Reshaping an antibody against TraR

The patch this antibody covers on TraR, a conjugal transfer protein from Pseudoalteromonas, is mostly helical, with an adjoining loop and a mix of acidic, polar and oily side chains. No experimental measurements go into what follows: structures and binding effects alike are computational predictions.

Target sequence: MHHQKILNDEIAQVKLHILTMLSQSAYPAHQHLIKILNSTANNEWLDCAAQKLGPEYALLINRMTKLEAAVSQIEIGQYGYCCDCEEKISAKLLEQDPAIQRCTKCAS

Starting antibody Fv: VH: QVQLQQSGAELVKPGASVKISCKASGVDLIRKGVNWVKQRPGKGLEWIGQIVIWNGMTNYNGKFKGKATLTADKSSSTAYMQLSSLSSEDSAVYFCARMPPPYSDDQKGYWGQGTSVTVSS VL: DIQMTQTTSSLSASLGDRVTISCRASQDIEGYLNWYQQKPDGTVKLLIYYASSLHSGVPSRFSGSGSGTDYSLTISNLEQEDIATYFCQQYGGRVWTFGGGTKLEIK

Here is the predicted structure of the unmutated complex.
């Protein structure tokens, strides 16, 4: 299973979604923000976007936050463990949402 | 050429603290897990824990909670391990390492040269 | 925690020999096992990752095998530079652990 590839692909899709929404905006400030984000380094992109984007982007920013956390969890061997109870998260849940952070019990 | 460069040997008194650094050259470790490993003379290897430099996310071996504190400096791409309340049992060589984790696209591993810590009365 | 056992702590062999070093986990680790070489000067290298995958730059005379709880490292056509201590390490659990090591000597 290529979990990191799946996570990285979705990160790219979320970034594209945010940039597409900005490109369709009539506000000149949003066109300037596209230039800023396109020149922002990968390890600073999410922080920059979260700081500058308005509430209409909150769901996308939240999703990207979860995806980036999951990539870091892979690097330290914590991926697939519930962040509350530390039990393994089921393979079924991970297939449905590869950035899931909590098991069914702890999510309720 | 990938190199993990660790700070130099330490000779310290019991009860003191020491801070060891680990910095990569030839590779970007900022988003990778940096592992710390203990080896006492003639003994096996003990895994202490991990840190991701860019966001400070950590995972500790419970045996070392309270003994080791892992930190990082994102601007210098440097990981640190502080050992506190030193005793003779802490005399060891300490390594930093990238060790391949499950599910990662990057299965490369490389180790620092080790830092000798000697706790002597 | 998952305990890793290397029952042979020291092994002597002749140049050109084929040697096998065993490693056993206290529970199924699903192939999440690495092999490391520590030279007498203390330097450590990754040899094998995920039980059987050869790490970049490692000679093909090194190979890994096994599944479940039982794993092995094989060195064929033993060379002088292979004098080292060999450690297995599991990453199938949250806490990563090492075997006790097998010191290889050339007689």
């Amino acid at each position: 299973m290529h979990h990191q590839k799946i996570l990285n692909d979705e990160i790219a899709q979320v970034k594209l979604h945010i940039l597409t929404m900005l490109s369709q905006s009539a506000y000149p400030a949003h066109q300037h923000l596209i230039k800023i984000l396109n020149s922002t380094a990968n390890n600073e992109w999410l922080d920059c976007a979260a700081q500058k984007l308005g509430p209409e982007y909150a769901l996308l920013i939240n999703r990207m936050t979860k995806l980036e956390a999951a990539v870091s969890q892979i690097e330290i061997g914590q991926y697939g463990y519930c962040c509350d109870c530390e039990e393994k998260i089921s393979a079924k849940l991970l297939e449905q949402d590869p950035a899931i952070q909590r098991c069914t019990k702890c999510a309720s | 050429q990938v190199q993990l460069q660790q700070s130099g040997a330490e000779l310290v008194k019991p009860g003191a603290s020491v801070k060891i650094s680990c910095k990569a050259s030839g590779v970007d470790l900022i988003r990778k897990g940096v592992n710390w490993v203990k080896q006492r003379p003639g003994k096996g290897l003990e895994w202490i824990g991990q840190i991701v430099i860019w966001n400070g996310m950590t995972n500790y071996n419970g045996k070392f909670k309270g003994k080791a504190t892992l930190t990082a400096d994102k601007s210098s791409s440097t990981a640190y391990m502080q050992l506190s309340s030193l005793s003779s049992e802490d005399s060891a060589v300490y390594f930093c390492a990238r060790m391949p984790p499950p599910y990662s696209d990057d299965q490369k591993g490389y180790w620092g040269q080790g830092t000798s810590v000697t706790v002597s009365s | 925690d998952i305990q890793m056992t290397q029952t042979t702590s020291s092994l002597s062999a002749s140049l050109g020999d084929r040697v096998t070093i065993s490693c056993r986990a206290s529970q199924d680790i699903e192939g999440y096992l690495n092999w490391y070489q520590q030279k007498p000067d203390g330097t450590v290298k990754l040899l094998i990752y995920y039980a059987s995958s050869l790490h970049s730059g490692v000679p093909s005379r090194f190979s890994g095998s096994g599944s479940g709880t039982d794993y092995s490292l094989t060195i064929s056509n033993l060379e002088q530079e292979d004098i080292a201590t060999y450690f297995c390490q599991q990453y199938g659990g949250r806490v990563w652990t090492f075997g006790g090591g097998t010191k290889l000597e050339i007689k």

HC and LC mark the antibody's heavy and light chains, numbered sequentially along each sequence shown. Each mutant is built on the running best and compared with it.

1. HC Y103 in CDR3 rests against target H3, I74 and Y79. Can you tell me whether HC Y103->I affects binding? Prediction: it doesn't appear to. Isoleucine still packs against target I74 and Y79 but loses H3. HC P102 gains contact with target G77, while HC G33 and N59 lose hydrogen bonds. A smaller oily group seems adequate here, but the starting design remains the running best.

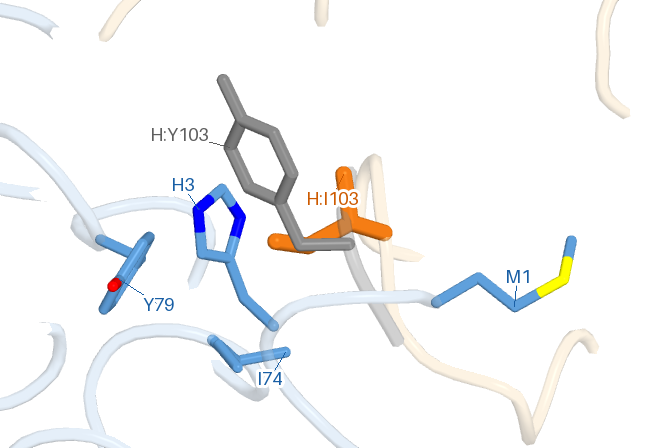
HC Y103->I, with the old side chain gray, the new one orange, and target M1, H3, I74 and Y79 blue. Here and below, any dashes link polar atoms that lie close in one sampled model; the text goes by what most predictions agree on, which may be fewer bonds.

2. LC G93 in CDR3 has no steady contact with the target. What is your best estimate: does LC G93->R strengthen, weaken or preserve binding? Prediction: preserves it. Arginine only grazes target Y81, probably too lightly to matter. A salt bridge appears between LC E30 and target K88 without a net benefit, and the change is dropped.

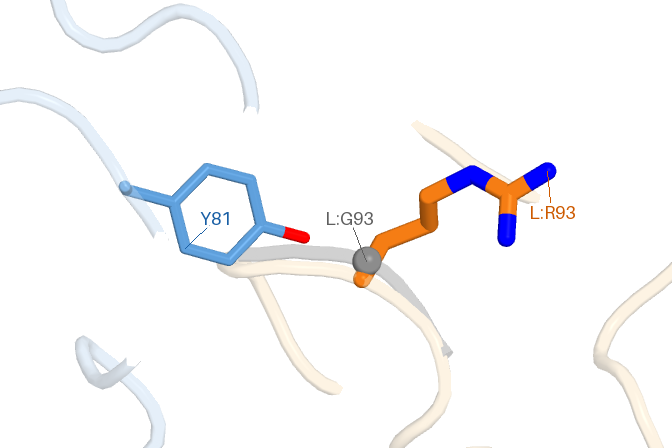
LC G93->R beside target Y81.

3. HC P102 in CDR3 just brushes target I74. Tighter or looser binding after HC P102->K? Prediction: tighter. Lysine makes the same faint contact, so contacts don't explain the gain. Positive charge may suit this acidic region, or the loop may settle better without this proline. The mutant becomes the running best.

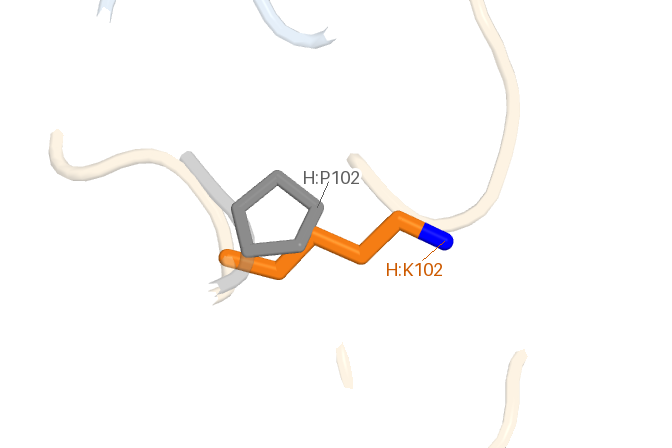
HC P102->K, with no target residue close enough to draw.

4. In CDR3, HC R98 forms a salt bridge with target E75, and HC K102 skims target I74. If HC R98->H and HC K102->Y were made together, would binding suffer? Prediction: yes, severely. The antibody no longer has a reliable modelled position. Histidine is shorter than arginine and mostly uncharged, so losing the bridge is a plausible cause, but the two changes can't be separated. Both are discarded.

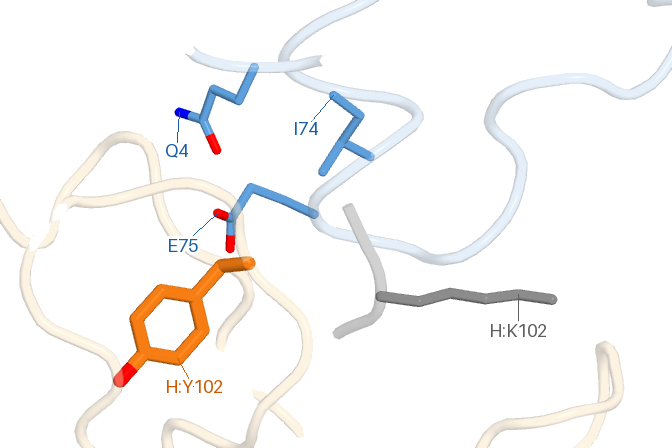
HC K102->Y laid onto the earlier design's pose, with target Q4, I74 and E75.

5. HC G33 in CDR1 hydrogen-bonds to target E75 through its backbone. Does HC G33->A weaken or strengthen binding? Prediction: weakens, by a wide margin. No dependable binding arrangement emerges. Even a methyl group may be too much where the backbone comes this close to the target, so glycine stays.

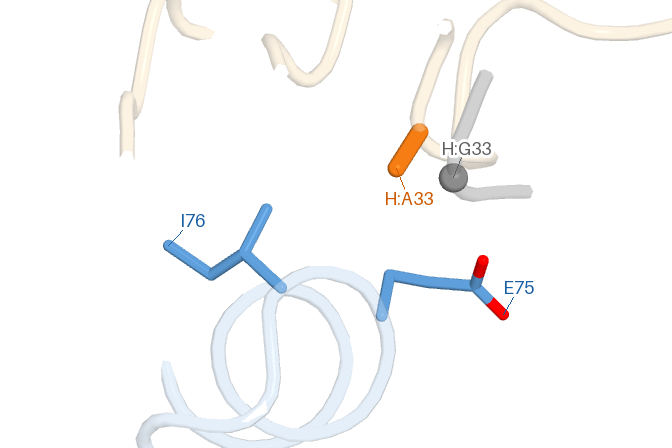
HC G33->A with target E75 and I76.

6. LC G93 sits in CDR3 without a lasting target contact. Can you tell me whether LC G93->S affects binding? Prediction: it doesn't seem to. Like arginine, serine only brushes target Y81. Such different side chains behaving alike suggests a tolerant spot at the rim. The running best is unchanged.

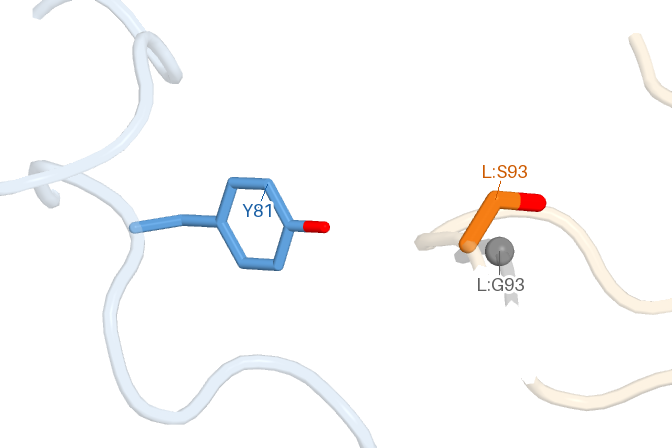
LC G93->S beside target Y81.

7. HC G33 meets target E75 with a backbone hydrogen bond. By your best estimate, does HC G33->L strengthen, weaken or preserve binding? Prediction: weakens it greatly. The docking becomes uncertain, as with alanine. Leucine could offer oily packing, but there is apparently no room for it, and it is set aside.

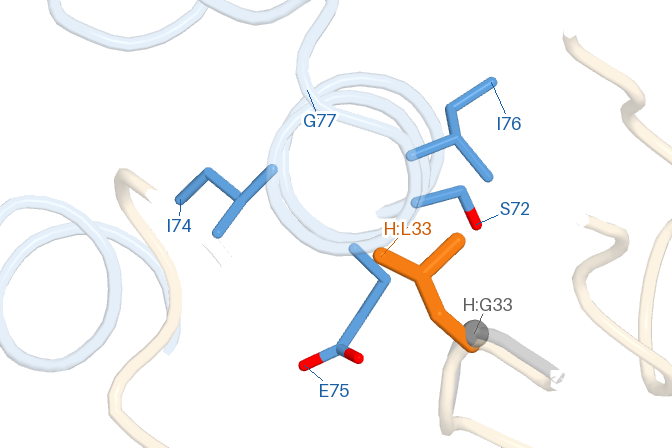
HC G33->L laid onto the earlier design's pose, with target S72 and I74 through G77.

8. HC P101 in CDR3 lies against target I74 and E75. Tighter or looser binding after HC P101->H? Prediction: much looser. The modelled complex is too uncertain to read contacts from. Histidine is bulkier and lacks proline's backbone constraint, and either difference could disturb the fit. Proline stays.

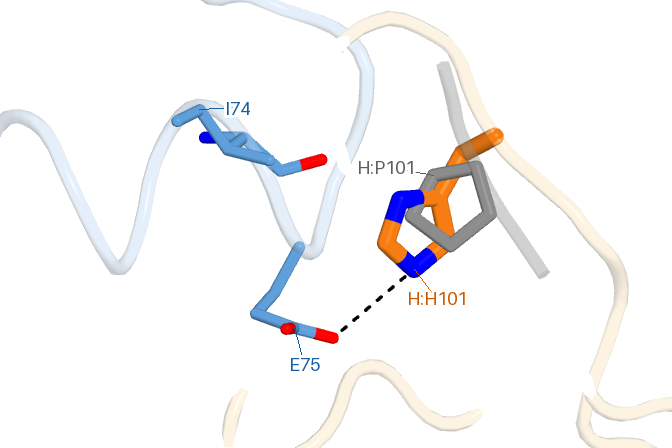
HC P101->H with target I74 and E75.

9. HC S104 in CDR3 hydrogen-bonds to both target Q4 and E75. If HC S104->Q were made, would binding suffer? Prediction: yes, heavily, and no trustworthy arrangement is found. Glutamine can form hydrogen bonds too, but its longer reach probably misplaces the polar group between these two partners. Serine is kept.

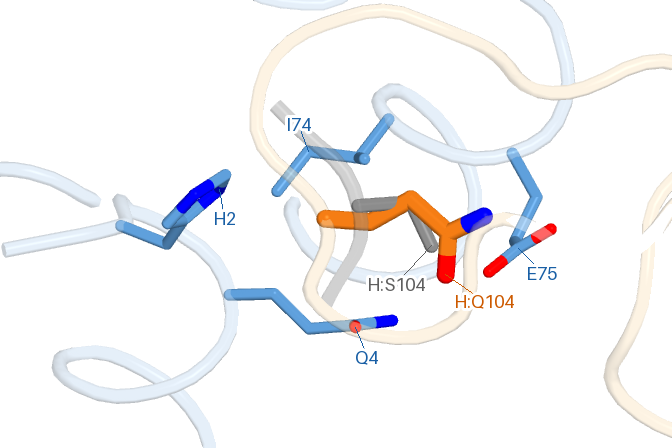
HC S104->Q with target H2, Q4, I74 and E75.

10. HC G33 contributes its backbone hydrogen bond to target E75. Does HC G33->M weaken or strengthen binding? Prediction: weakens it sharply, with no convincing placement on the target. Small, branched and flexible side chains have now fared alike, suggesting that the site needs glycine's lack of bulk or its backbone freedom. The change is dropped.

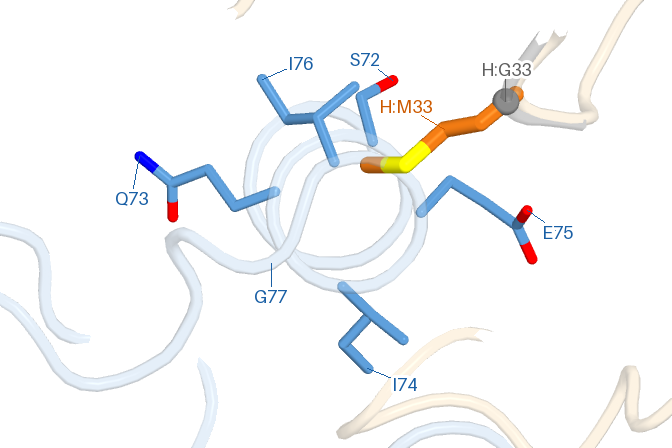
HC G33->M laid onto the earlier design's pose, with target S72 through G77.

11. The ring of HC P101 contacts target I74 and E75. Can you tell me whether HC P101->Q affects binding? Prediction: it seems to, and binding weakens. Glutamine keeps both contacts and adds a hydrogen bond to the E75 backbone. HC K32 gains a salt bridge to target E75, and HC T58 a hydrogen bond to target Q78, where HC N59 loses packing. The extra bonds may not repay the loss of proline's rigidity, and the running best stands.

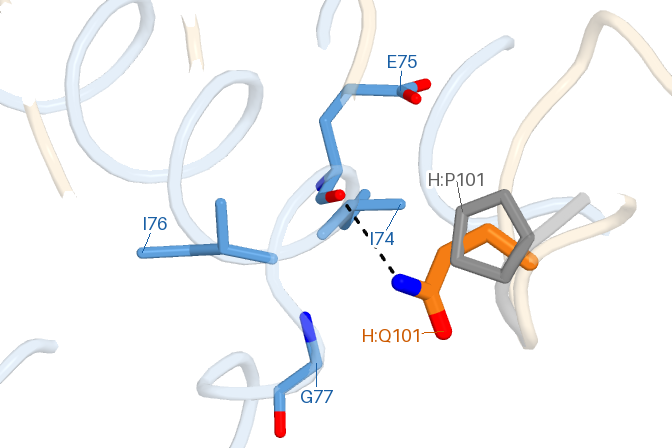
HC P101->Q with target I74 through G77.

12. HC D105 in CDR3 packs against target Q4, bonds to it through the backbone, and hydrogen-bonds to target N8. LC G31 in CDR1 has no steady contact. What is your best estimate for HC D105->M with LC G31->K: stronger, weaker or preserved binding? Prediction: stronger. Methionine keeps the Q4 contacts and trades the N8 bond for packing against target K5. LC K31 makes no steady contact, while HC R31 gains a hydrogen bond to target N43. Added packing or a more positive charge could help, though neither change is tested alone. Both join the running best.

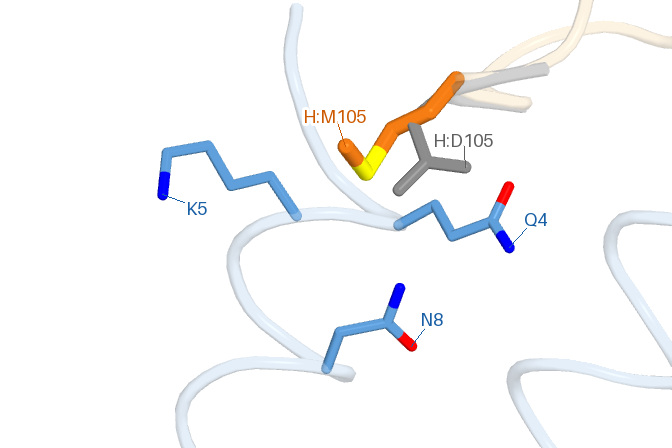
HC D105->M with target Q4, K5 and N8.

13. HC Q50 in CDR2 leans on target I76. Tighter or looser binding after HC Q50->N? Prediction: tighter. Asparagine keeps that packing and adds a hydrogen bond to the I76 backbone. Being one carbon shorter seems to put the amide at a better distance. This is the new running best.

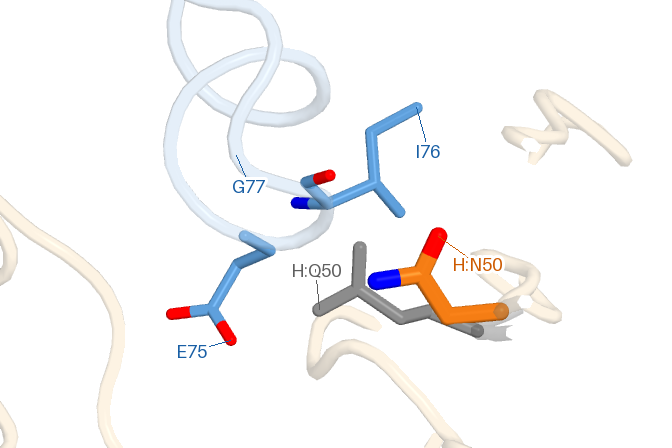
HC Q50->N with target E75, I76 and G77.

14. HC D28 in CDR1 hydrogen-bonds to target N43, and HC P101 packs against target I74 and E75. If HC D28->N and HC P101->Q were made together, would binding suffer? Prediction: yes, substantially. HC N28 has no steady contact. HC Q101 packs against and bonds to target E75 but loses I74, and HC S104 loses its E75 bond. The glutamine was already unfavorable in an earlier background, so the asparagine's share is unclear. Neither is kept.

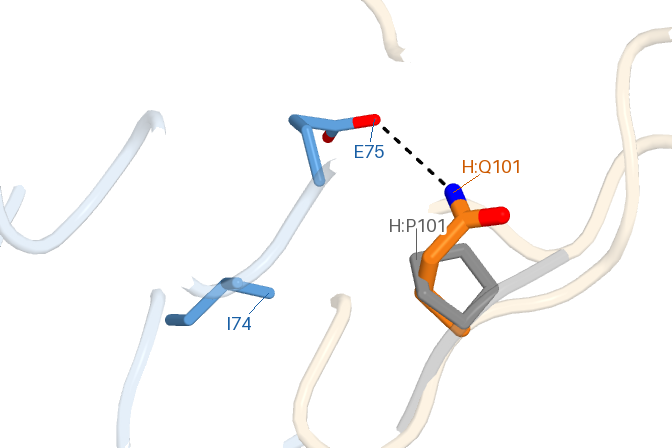
HC P101->Q with target I74 and E75.

15. HC S104 links target Q4 and E75 by hydrogen bonds, and LC G93 now grazes target Y81. Does HC S104->R with LC G93->H weaken or strengthen binding? Prediction: weakens. Arginine packs against E75 and forms a salt bridge with it, but gives up Q4, while histidine still only grazes Y81. Framework residue HC K74 loses a salt bridge to target E44. Given the earlier tolerance at LC 93, replacing serine is the likelier cause, though this is unproven. Both changes are dropped.

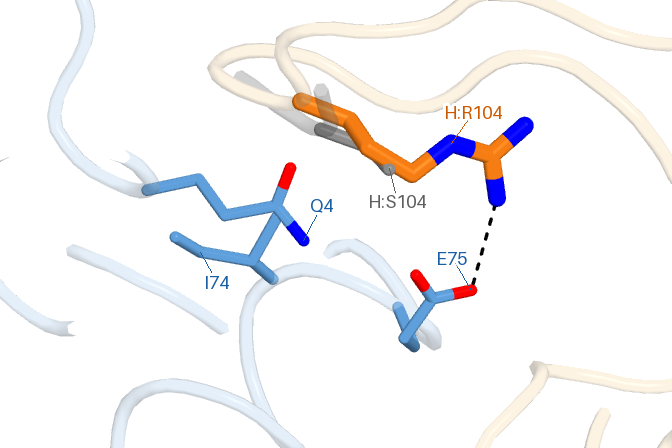
HC S104->R with target Q4, I74 and E75.

16. HC P101 sits against target I74 and E75. Can you tell me whether HC P101->I affects binding? Prediction: it seems to, and binding weakens a great deal. Isoleucine keeps both contacts and HC M105 reaches target H2, but the HC S104 bond to target E75 and the HC K74 bridge to target E44 disappear. Oily packing apparently can't replace proline's shaping of the loop, so proline remains.

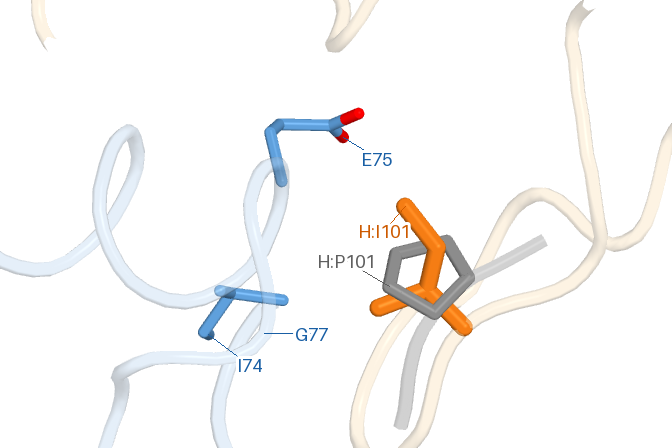
HC P101->I with target I74, E75 and G77.

17. HC P101 covers target I74 and E75 with its ring. By your best estimate, does HC P101->G strengthen, weaken or preserve binding? Prediction: weakens it. Glycine makes no steady contact and is not kept. Since removing bulk also hurts, crowding can't be the whole explanation here. Proline probably supplies both compact packing and a defined backbone.

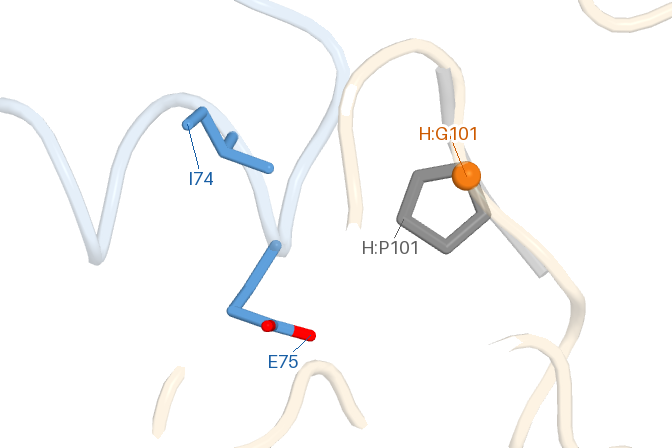
HC P101->G with target I74 and E75.

The best design overall is mutant 13, which carries HC Q50->N, HC P102->K, HC D105->M and LC G31->K. It is predicted to bind far better than the start, with a confidently modelled interface.

Final antibody Fv: VH: QVQLQQSGAELVKPGASVKISCKASGVDLIRKGVNWVKQRPGKGLEWIGNIVIWNGMTNYNGKFKGKATLTADKSSSTAYMQLSSLSSEDSAVYFCARMPPKYSMDQKGYWGQGTSVTVSS VL: DIQMTQTTSSLSASLGDRVTISCRASQDIEKYLNWYQQKPDGTVKLLIYYASSLHSGVPSRFSGSGSGTDYSLTISNLEQEDIATYFCQQYGGRVWTFGGGTKLEIK

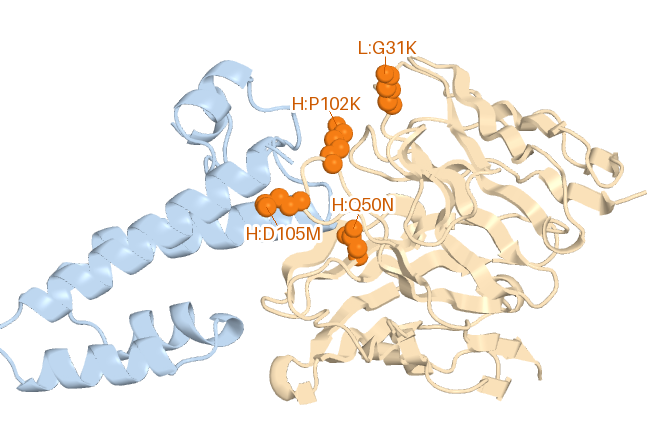
The final complex, with the target pale blue, the antibody pale orange, and side chains that differ from the start as orange spheres.

So what does TraR want from a binder? The predictions favor a close fit around target E75: glycine at HC 33 for the backbone bond, a compact, rigid proline at HC 101, and a short serine at HC 104 that also reaches target Q4. Arginine at HC 98 supplies a salt bridge to E75, although it is never changed alone.

Nearby, the predictions favor a short amide at HC 50 for the backbone of target I76, lysine over proline at HC 102, and tyrosine or isoleucine at HC 103 against target I74 and Y79. Methionine at HC 105 and lysine at LC 31 are supported only as a pair, and LC 93 seems permissive. Untested contacts complete the modelled interface, including packing from HC V52, W54 and M57 along the helix spanning target E68 to I76, and salt bridges from HC R31, HC K74 and LC R94 to acidic target residues.

The predictions argue against adding a side chain at HC 33, replacing HC P101 or lengthening HC S104, even when the replacement brings a new hydrogen bond or salt bridge.